# An antibody Fv against a DUF924 protein, swap by swap

The starting design was an antibody Fv set against a DUF924 family protein from Pseudomonadota, possibly a single domain of it.

Target: ARAQQVVREGLEKGFDRQLPPVRRVFAYLVLEHAEDLPSQERAVACFRDLRDQVGGSVRKPFDDFYDYAERHHAVVARFGRFPHRNAILGRPSSEEETAFLREPGSRF

Starting design: VH: EVQLVESGGGLVKPGGSLKLSCAASGFHGNYYMQSWVRQTPEKRLELVAHITYKDDDIYYPDTVKGRFTISRDNAKNTLYLQMSSLKSEDTAMYYCTRSLGPRSPQIYWGQGTTLTVSS VL: DIVMTQSHKFMSTSVGDRVSITCKASQDIFGSIAWYQQRPGQSPKLLIYSGDIVWTGVPDRFTGSGSGTDFTFTISSVQAEDLAVYYCQQPGSDPNTFGGGTKLEIK

Backbone model:
Amino acid sequence: ARAQQVVREGLEKGFDRQLPPVRRVFAYLVLEHAEDLPSQERAVACFRDLRDQVGGSVRKPFDDFYDYAERHHAVVARFGRFPHRNAILGRPSSEEETAFLREPGSRF
Amino acid sequence: EVQLVESGGGLVKPGGSLKLSCAASGFHGNYYMQSWVRQTPEKRLELVAHITYKDDDIYYPDTVKGRFTISRDNAKNTLYLQMSSLKSEDTAMYYCTRSLGPRSPQIYWGQGTTLTVSS
Amino acid sequence: DIVMTQSHKFMSTSVGDRVSITCKASQDIFGSIAWYQQRPGQSPKLLIYSGDIVWTGVPDRFTGSGSGTDFTFTISSVQAEDLAVYYCQQPGSDPNTFGGGTKLEIK
Repeated sequence: ARAQQVVREGLEKGFDRQLPPVRRVFAYLVLEHAEDLPSQERAVACFRDLRDQVGGSVRKPFDDFYDYAERHHAVVARFGRFPHRNAILGRPSSEEETAFLREPGSRF
Repeated sequence: EVQLVESGGGLVKPGGSLKLSCAASGFHGNYYMQSWVRQTPEKRLELVAHITYKDDDIYYPDTVKGRFTISRDNAKNTLYLQMSSLKSEDTAMYYCTRSLGPRSPQIYWGQGTTLTVSS
Repeated sequence: DIVMTQSHKFMSTSVGDRVSITCKASQDIFGSIAWYQQRPGQSPKLLIYSGDIVWTGVPDRFTGSGSGTDFTFTISSVQAEDLAVYYCQQPGSDPNTFGGGTKLEIK
């Protein structure tokens, strides 16, 4: 929660654009792990922009970061939360979430 | 309960065009990466297109780039593959597949539809 | 493109035998390998992902192992219904690539 607040405030002021690409990844990962759709929308947009700014031989890892951001967005858009966290957080999984957790890749 | 059903295969002459469809049922929304994978007569499996969940980010291998177009209609739960400038090497069984993302294997497969490109 | 090589196109075995099918990647795939079974007349079916994680409902005689570029799929005691073509796949890089398949024949 605190890290997410710091990142959101920094992004509102554009501070992330002053960082090298690798360090920008760490900031955007904080958004990627938030269980709300606005944070997920921002994370996908940030990773897309970062991917589009890098090129040549270093582009592949940033393609991967973007792809993971899309996967995280899909889960929050579908469930409103990350079902793989349910057990650790002591919250019951729905029937649909339980079925999803059996799929390969559901835990990232 | 979930199902993917391909259709639209057939016999086409070289240089021709054909559009494949894939109807999805039983899924809760379109929260998957969707792909077309073909199986040649030699039984080789090849990705021919994929489209990501959110931004419609699309990939084609060089063998089909410029000739094939993947698209989808989320309201109809249907994935499409428009194929043009068809060649004999495009002869294959075409499968519609779903995965959770680029780093995940194809979890769901349809039964396939056959394209034959022959004079 | 990452090339996935299954060196044997055919393997012949008997019910009860242990059989291993190999797959070599042209570069490190960080354990991302998947294995599929395709029985005659059917579409491929996922058996194993992330190298050694067996998909729910898959019989325990099927296992995966390996690391780096060298991967193995093992059937500990072959059954008659295991007649199929087995494919390896790396799903982690575009294009996702499959091995050429290994047809398991039961004597």

Everything said here about structure and binding comes from computation, not experiment. HC and LC mark the binder's heavy and light chains, each numbered sequentially; residues without either label belong to the target.

The HC made most of the contacts. Its CDR-H1 lay against A77 and R78, while CDR-H2 met the helix carrying E70 and formed salt bridges to E41, R48 and R51. CDR-H3 stretched from D64 to the loop spanning E103 to S106, where the LC joined in.

## CDR-H3 and the P104 loop

The first mutant combined HC P102N, HC I107L and LC W55A. The proline had rested on D67 and R71, the isoleucine on E103 and P104, and the tryptophan on R102 through P104.

This form of the binder was predicted to grip the target far more tightly, and it became the best design so far. HC N102 gained a backbone hydrogen bond to D67, HC L107 kept the isoleucine's partners, and LC A55 only grazed P104. Losing the tryptophan may have let the chains settle, since LC T56 now hydrogen-bonded to the R102 backbone.

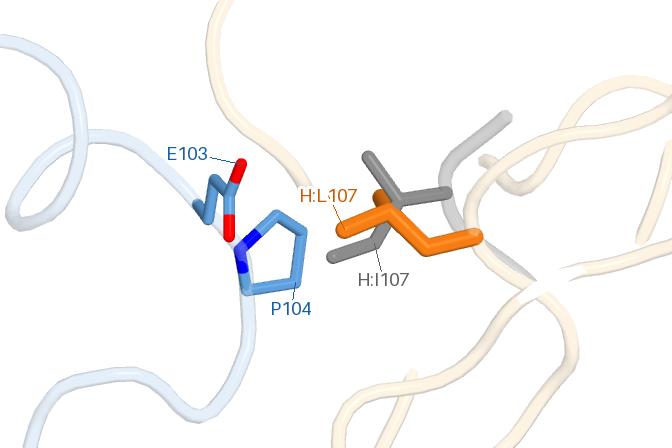
HC I107L beside E103 and P104, with the old side chain gray, the new one orange and target residues blue. Only one of the repeated predictions is pictured each time, with dashes for its possible hydrogen bonds; the description keeps to bonds found in a majority of the models.

Next came HC D57E, L100F and S104D. The aspartate had paired with R51, the leucine lay on G105, and the serine just brushed R71.

The model expected binding to fall. HC E57 kept R51 and reached Y66, HC F100 spread onto R71, V75, F100 and F108, and HC D104 paired with R71. HC Y32, however, lost hold of E103, which may have outweighed those gains.

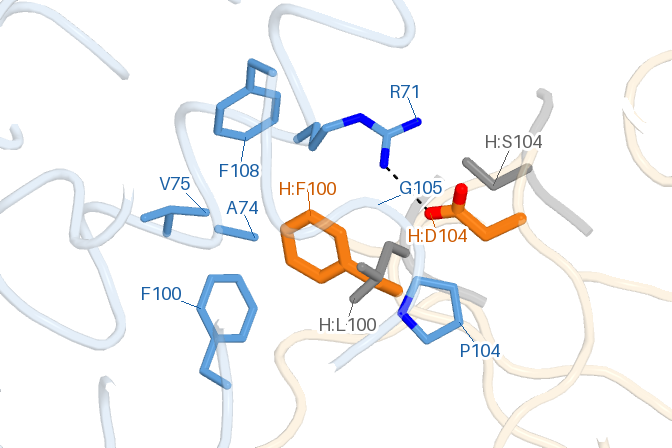
HC L100F and S104D among R71, V75, F100 and F108.

## CDR-H2 and its neighbors along the helices

HC K54L and G101Y were tried with LC A55W. The lysine had bridged to E41 and leaned on V44 and H73; the glycine sat lightly by D67 and R71, and the alanine by P104.

For predicted binding, the combination was very harmful. HC Y101 met R71 and the restored tryptophan regained its old contacts. HC L54 lay against the helices but had no charge to offer E41, one plausible cost.

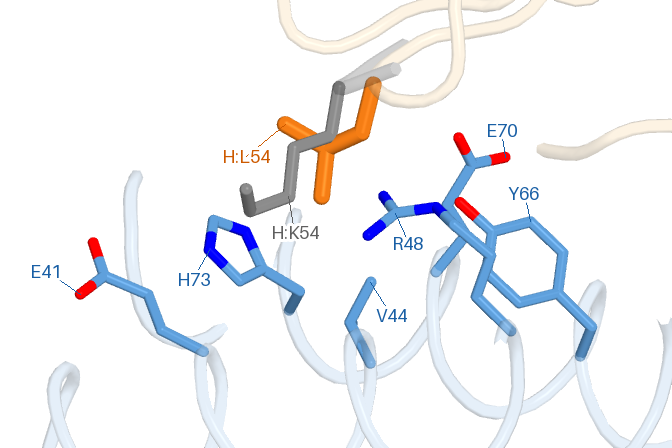
HC K54L near E41, V44, E70 and H73.

Another mutant carried HC H28Y, T52M and L107R. These positions had respectively touched E96, skimmed E70, and rested on E103 and P104.

With these swaps in place, predicted binding fell sharply. The model could not place the binder reliably, so the cause remained unclear.

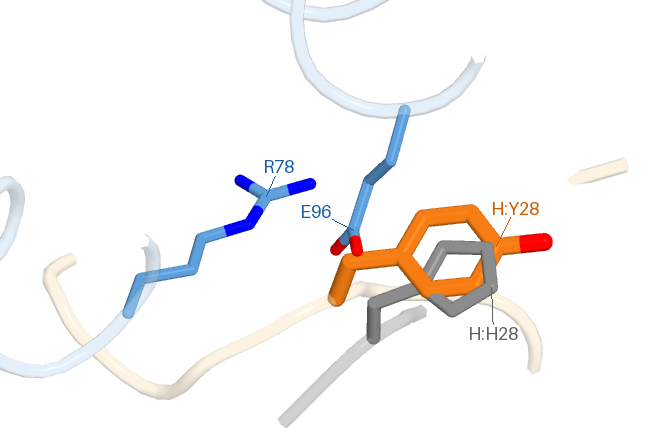
HC H28Y laid onto the earlier pose, near R78 and E96.

HC D55R, G101N and Y108H followed. The aspartate had paired with R48 and hydrogen-bonded to Y66, the glycine bordered D67 and R71, and the tyrosine hydrogen-bonded to E103.

This form was predicted to grip far less tightly, and no trustworthy pose emerged. Arginine facing R48 could be repulsive, though that was only a guess.

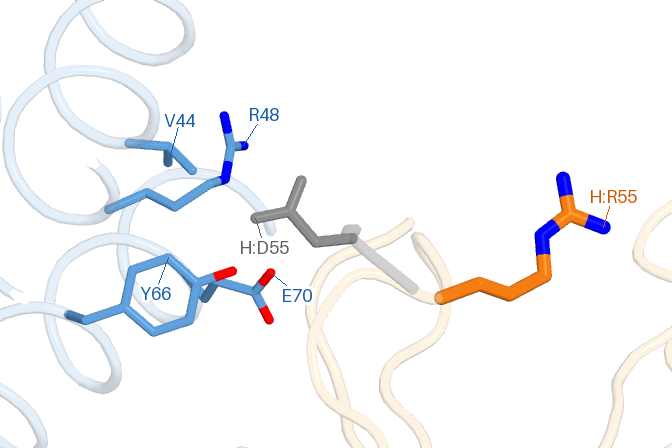
HC D55R laid onto the earlier pose, near R48, Y66 and E70.

The next set was HC Y53P, G101Q and N102A. The tyrosine had hydrogen-bonded to E70 and H73, while the glycine and asparagine lay by D67.

The model expected a steep drop in binding and again gave no dependable pose. Proline lacks both the tyrosine's ring and a backbone NH, so it may have disrupted CDR-H2.

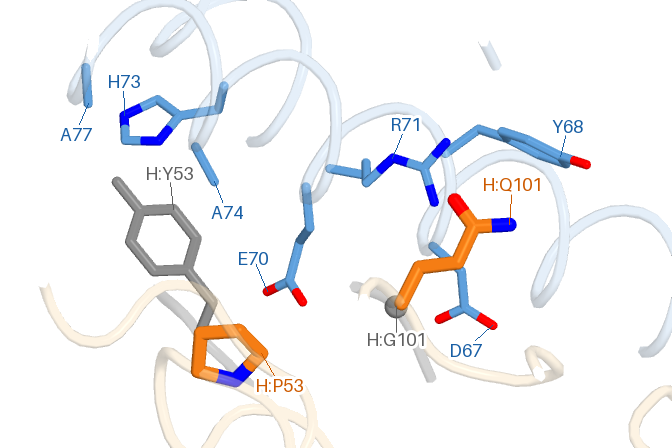
HC Y53P and G101Q with D67, E70, R71, H73 and A74.

HC D57E was then tested alone, replacing the aspartate that paired with R51.

For predicted binding, it was beneficial, and the mutant became the best design so far. Glutamate kept the salt bridge, and its extra methylene probably supplied the reach to lie against Y66. The earlier setback involving this swap therefore likely came from HC L100F, S104D or both.

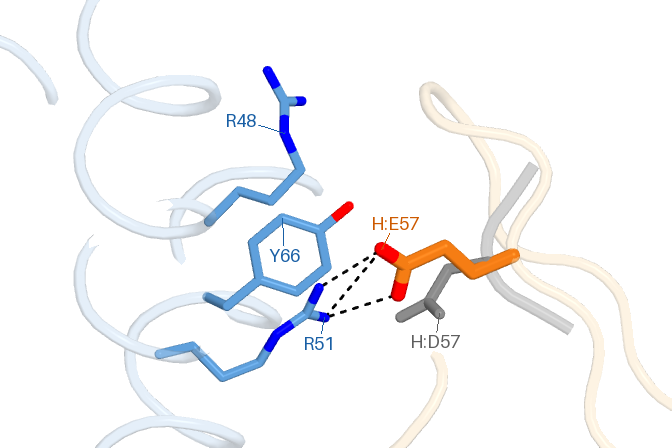
HC D57E beside R48, R51 and Y66.

## Across the face, from R51 to R102

HC E57P and L100W were combined with LC T56G. The glutamate had held R51 and Y66, the leucine covered G105 and S106, and the threonine bonded to the R102 backbone.

With these in place, predicted binding fell a long way. HC W100 lay on P104 and G105, but neither the proline nor the glycine kept steady contact. Releasing anchors at opposite ends of the interface was the likely problem.

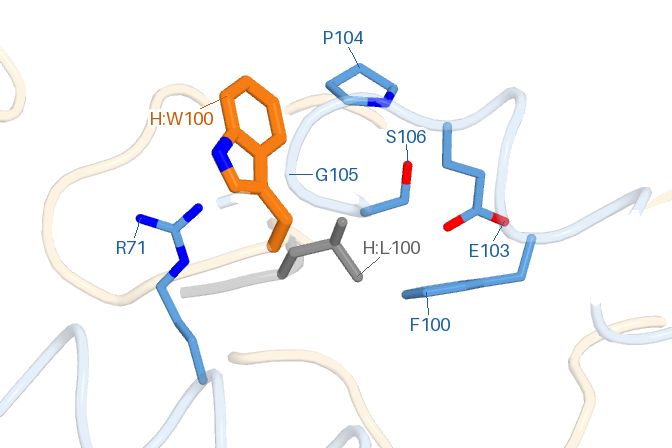
HC L100W near F100, P104, G105 and S106.

HC Y32Q and Y53R came with LC T56W. HC Y32 had hydrogen-bonded to R78 and E103, HC Y53 to E70 and H73, and the threonine to R102.

This form was predicted to grip less tightly. The binder shifted, leaving the glutamine with glancing contacts, the arginine with nothing lasting, and the tryptophan on P104. Flexible side chains seemed poor substitutes for the tyrosines.

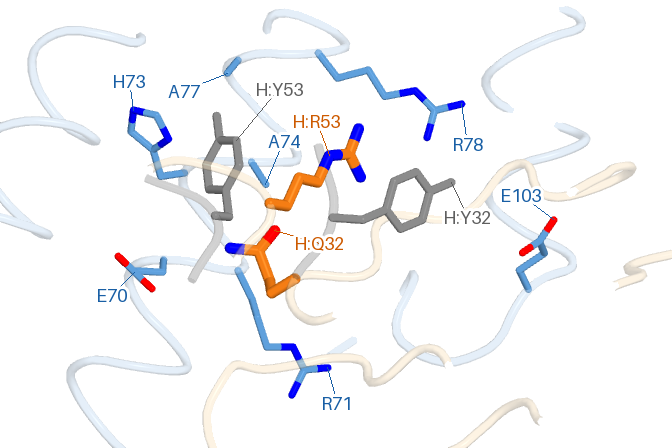
HC Y53R and Y32Q with H73, A74, R78 and E103.

Then came HC Y53Q, K54L and G101Y. The tyrosine had lain on H73 and A74, the lysine paired with E41, and the glycine skirted D67 and R71.

The model expected binding to fall heavily. In a shifted pose, HC Y101 reached V75, G105 and F108, while HC L54 slid toward A77 and HC Q53 scarcely met A74. The new ring's contacts apparently could not repay the loosening of CDR-H2.

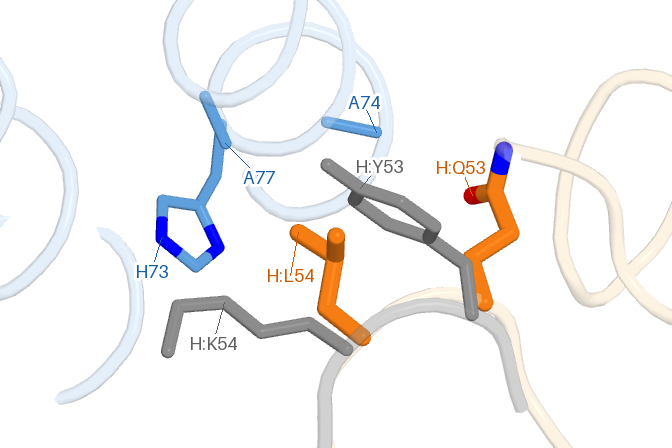
HC K54L and Y53Q near H73, A74 and A77, with the old binder laid onto the new pose.

## The stretch from K60 to R78

HC M33N was joined by LC G92K and S93Y. The methionine had rested on E70, the glycine made a backbone hydrogen bond to K60, and the serine brushed that same lysine.

For predicted binding, the set was harmful. LC K92 paired with D64 and LC Y93 leaned on K60, but HC N33 hardly reached the helix. Thinner packing over E70 may have cost more than the LC gained.

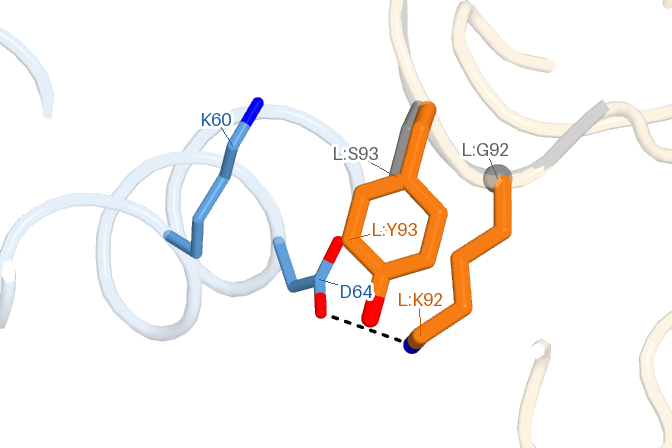
LC G92K and S93Y beside K60 and D64.

HC G101Q was tried by itself, at the glycine that grazed D67 and R71.

With it in place, predicted binding fell. The glutamine touched both residues and hydrogen-bonded to R71, yet the bonds from HC Y32 to E103 and from the HC N102 backbone to D67 disappeared. Glycine probably permits a loop shape that larger residues disturb, consistent with every replacement tried here.

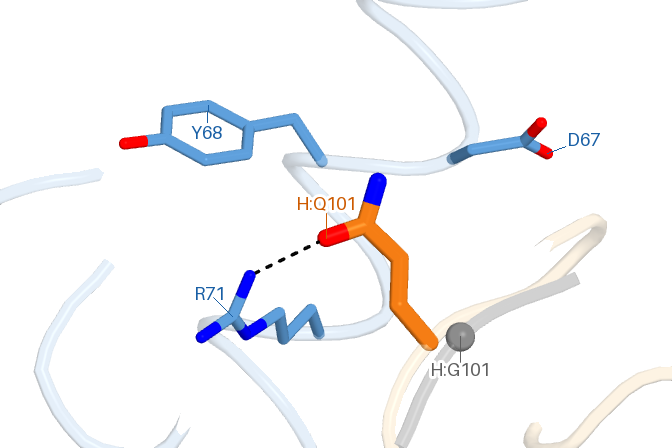
HC G101Q beside D67, Y68 and R71.

HC Y31W, Y32H and N102Q altered the contacts with A77 and R78, with R78 and E103, and with D67, respectively.

This form was predicted to grip much less tightly. The tryptophan and glutamine kept their predecessors' partners, whereas the histidine only brushed E103. Being shorter than tyrosine, it probably could not link R78 and E103.

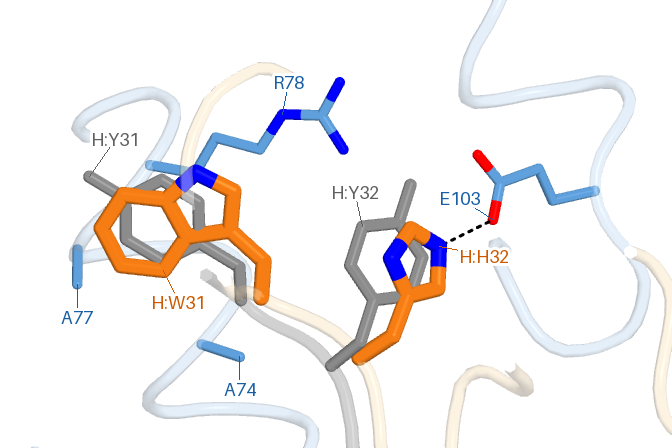
HC Y31W and Y32H near A77, R78 and E103.

## Around E70, R48 and P104

The next mutant carried HC M33F, D55L and P105F. The methionine lay on E70, the proline had no regular partner, and the aspartate held R48 and Y66 while sitting close to the like-charged E70.

The model expected binding to rise, making this the best design so far. HC F33 covered E70 and R71, and HC F105 met P104. HC L55 made no lasting contact, but HC D56 and E57 now paired with R48. Aromatic packing and an acid fewer near E70 may both have helped, though no swap was tested separately.

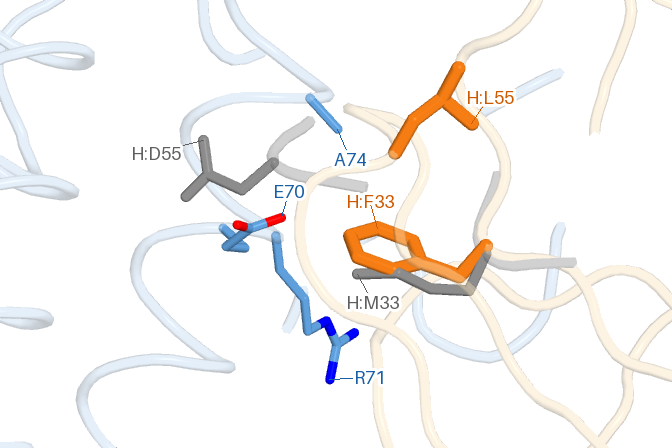
HC D55L and M33F near E70, R71 and A74, with the old binder laid onto the new pose.

HC E57D and F105V were tried with LC A55Y. The glutamate had bridged R48 and R51, and the phenylalanine and alanine both bordered P104.

For predicted binding, this was very harmful. The valine and tyrosine each touched P104, but the shorter aspartate kept R51 and Y66 while losing R48. HC N102 and R103 also lost their bonds to D67, so the damage may have been shared.

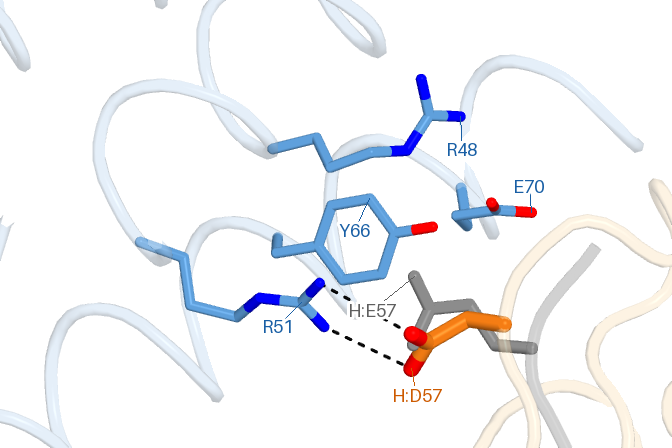
HC E57D with R48, R51, Y66 and E70.

## What this target wants

The best design overall carried HC M33F, D55L, D57E, P102N, P105F and I107L, plus LC W55A. Its modelled interface was confident, and its predicted binding far exceeded that of the start.

Final design: VH: EVQLVESGGGLVKPGGSLKLSCAASGFHGNYYFQSWVRQTPEKRLELVAHITYKLDEIYYPDTVKGRFTISRDNAKNTLYLQMSSLKSEDTAMYYCTRSLGNRSFQLYWGQGTTLTVSS VL: DIVMTQSHKFMSTSVGDRVSITCKASQDIFGSIAWYQQRPGQSPKLLIYSGDIVATGVPDRFTGSGSGTDFTFTISSVQAEDLAVYYCQQPGSDPNTFGGGTKLEIK

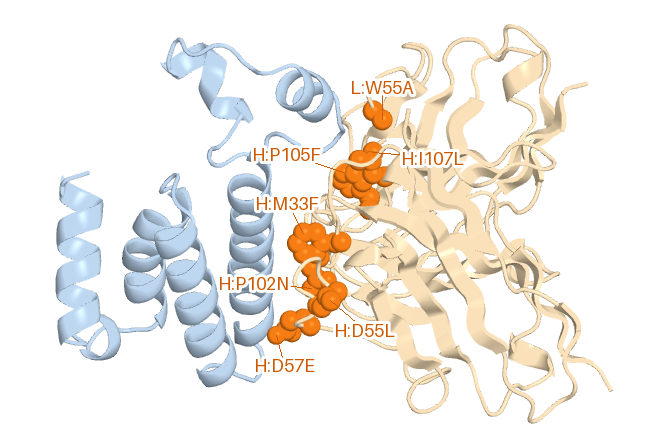
The final complex, with the target pale blue, the binder pale orange and changed side chains as orange spheres.

The predictions favored matched charges along the helices: lysine at HC 54 for E41, aspartate at HC 56 and glutamate at HC 57 for R48 and R51, and arginine at HC 103, beside asparagine at HC 102, for D67. They favored tyrosines at HC 32, 53 and 108 to hydrogen-bond with R78, H73 and E103, and phenylalanine at HC 33 over E70 and R71. The target's loop suited leucines at HC 100 and 107, phenylalanine at HC 105, and a small LC 55 beside threonine at LC 56.

The clearest evidence, from single swaps, was for glutamate at HC 57 and glycine at HC 101. More tentatively, the predictions argued against proline in CDR-H2, aromatics at HC 100 or LC 55, and new contacts gained at the expense of the hydrogen bonds made by HC Y32.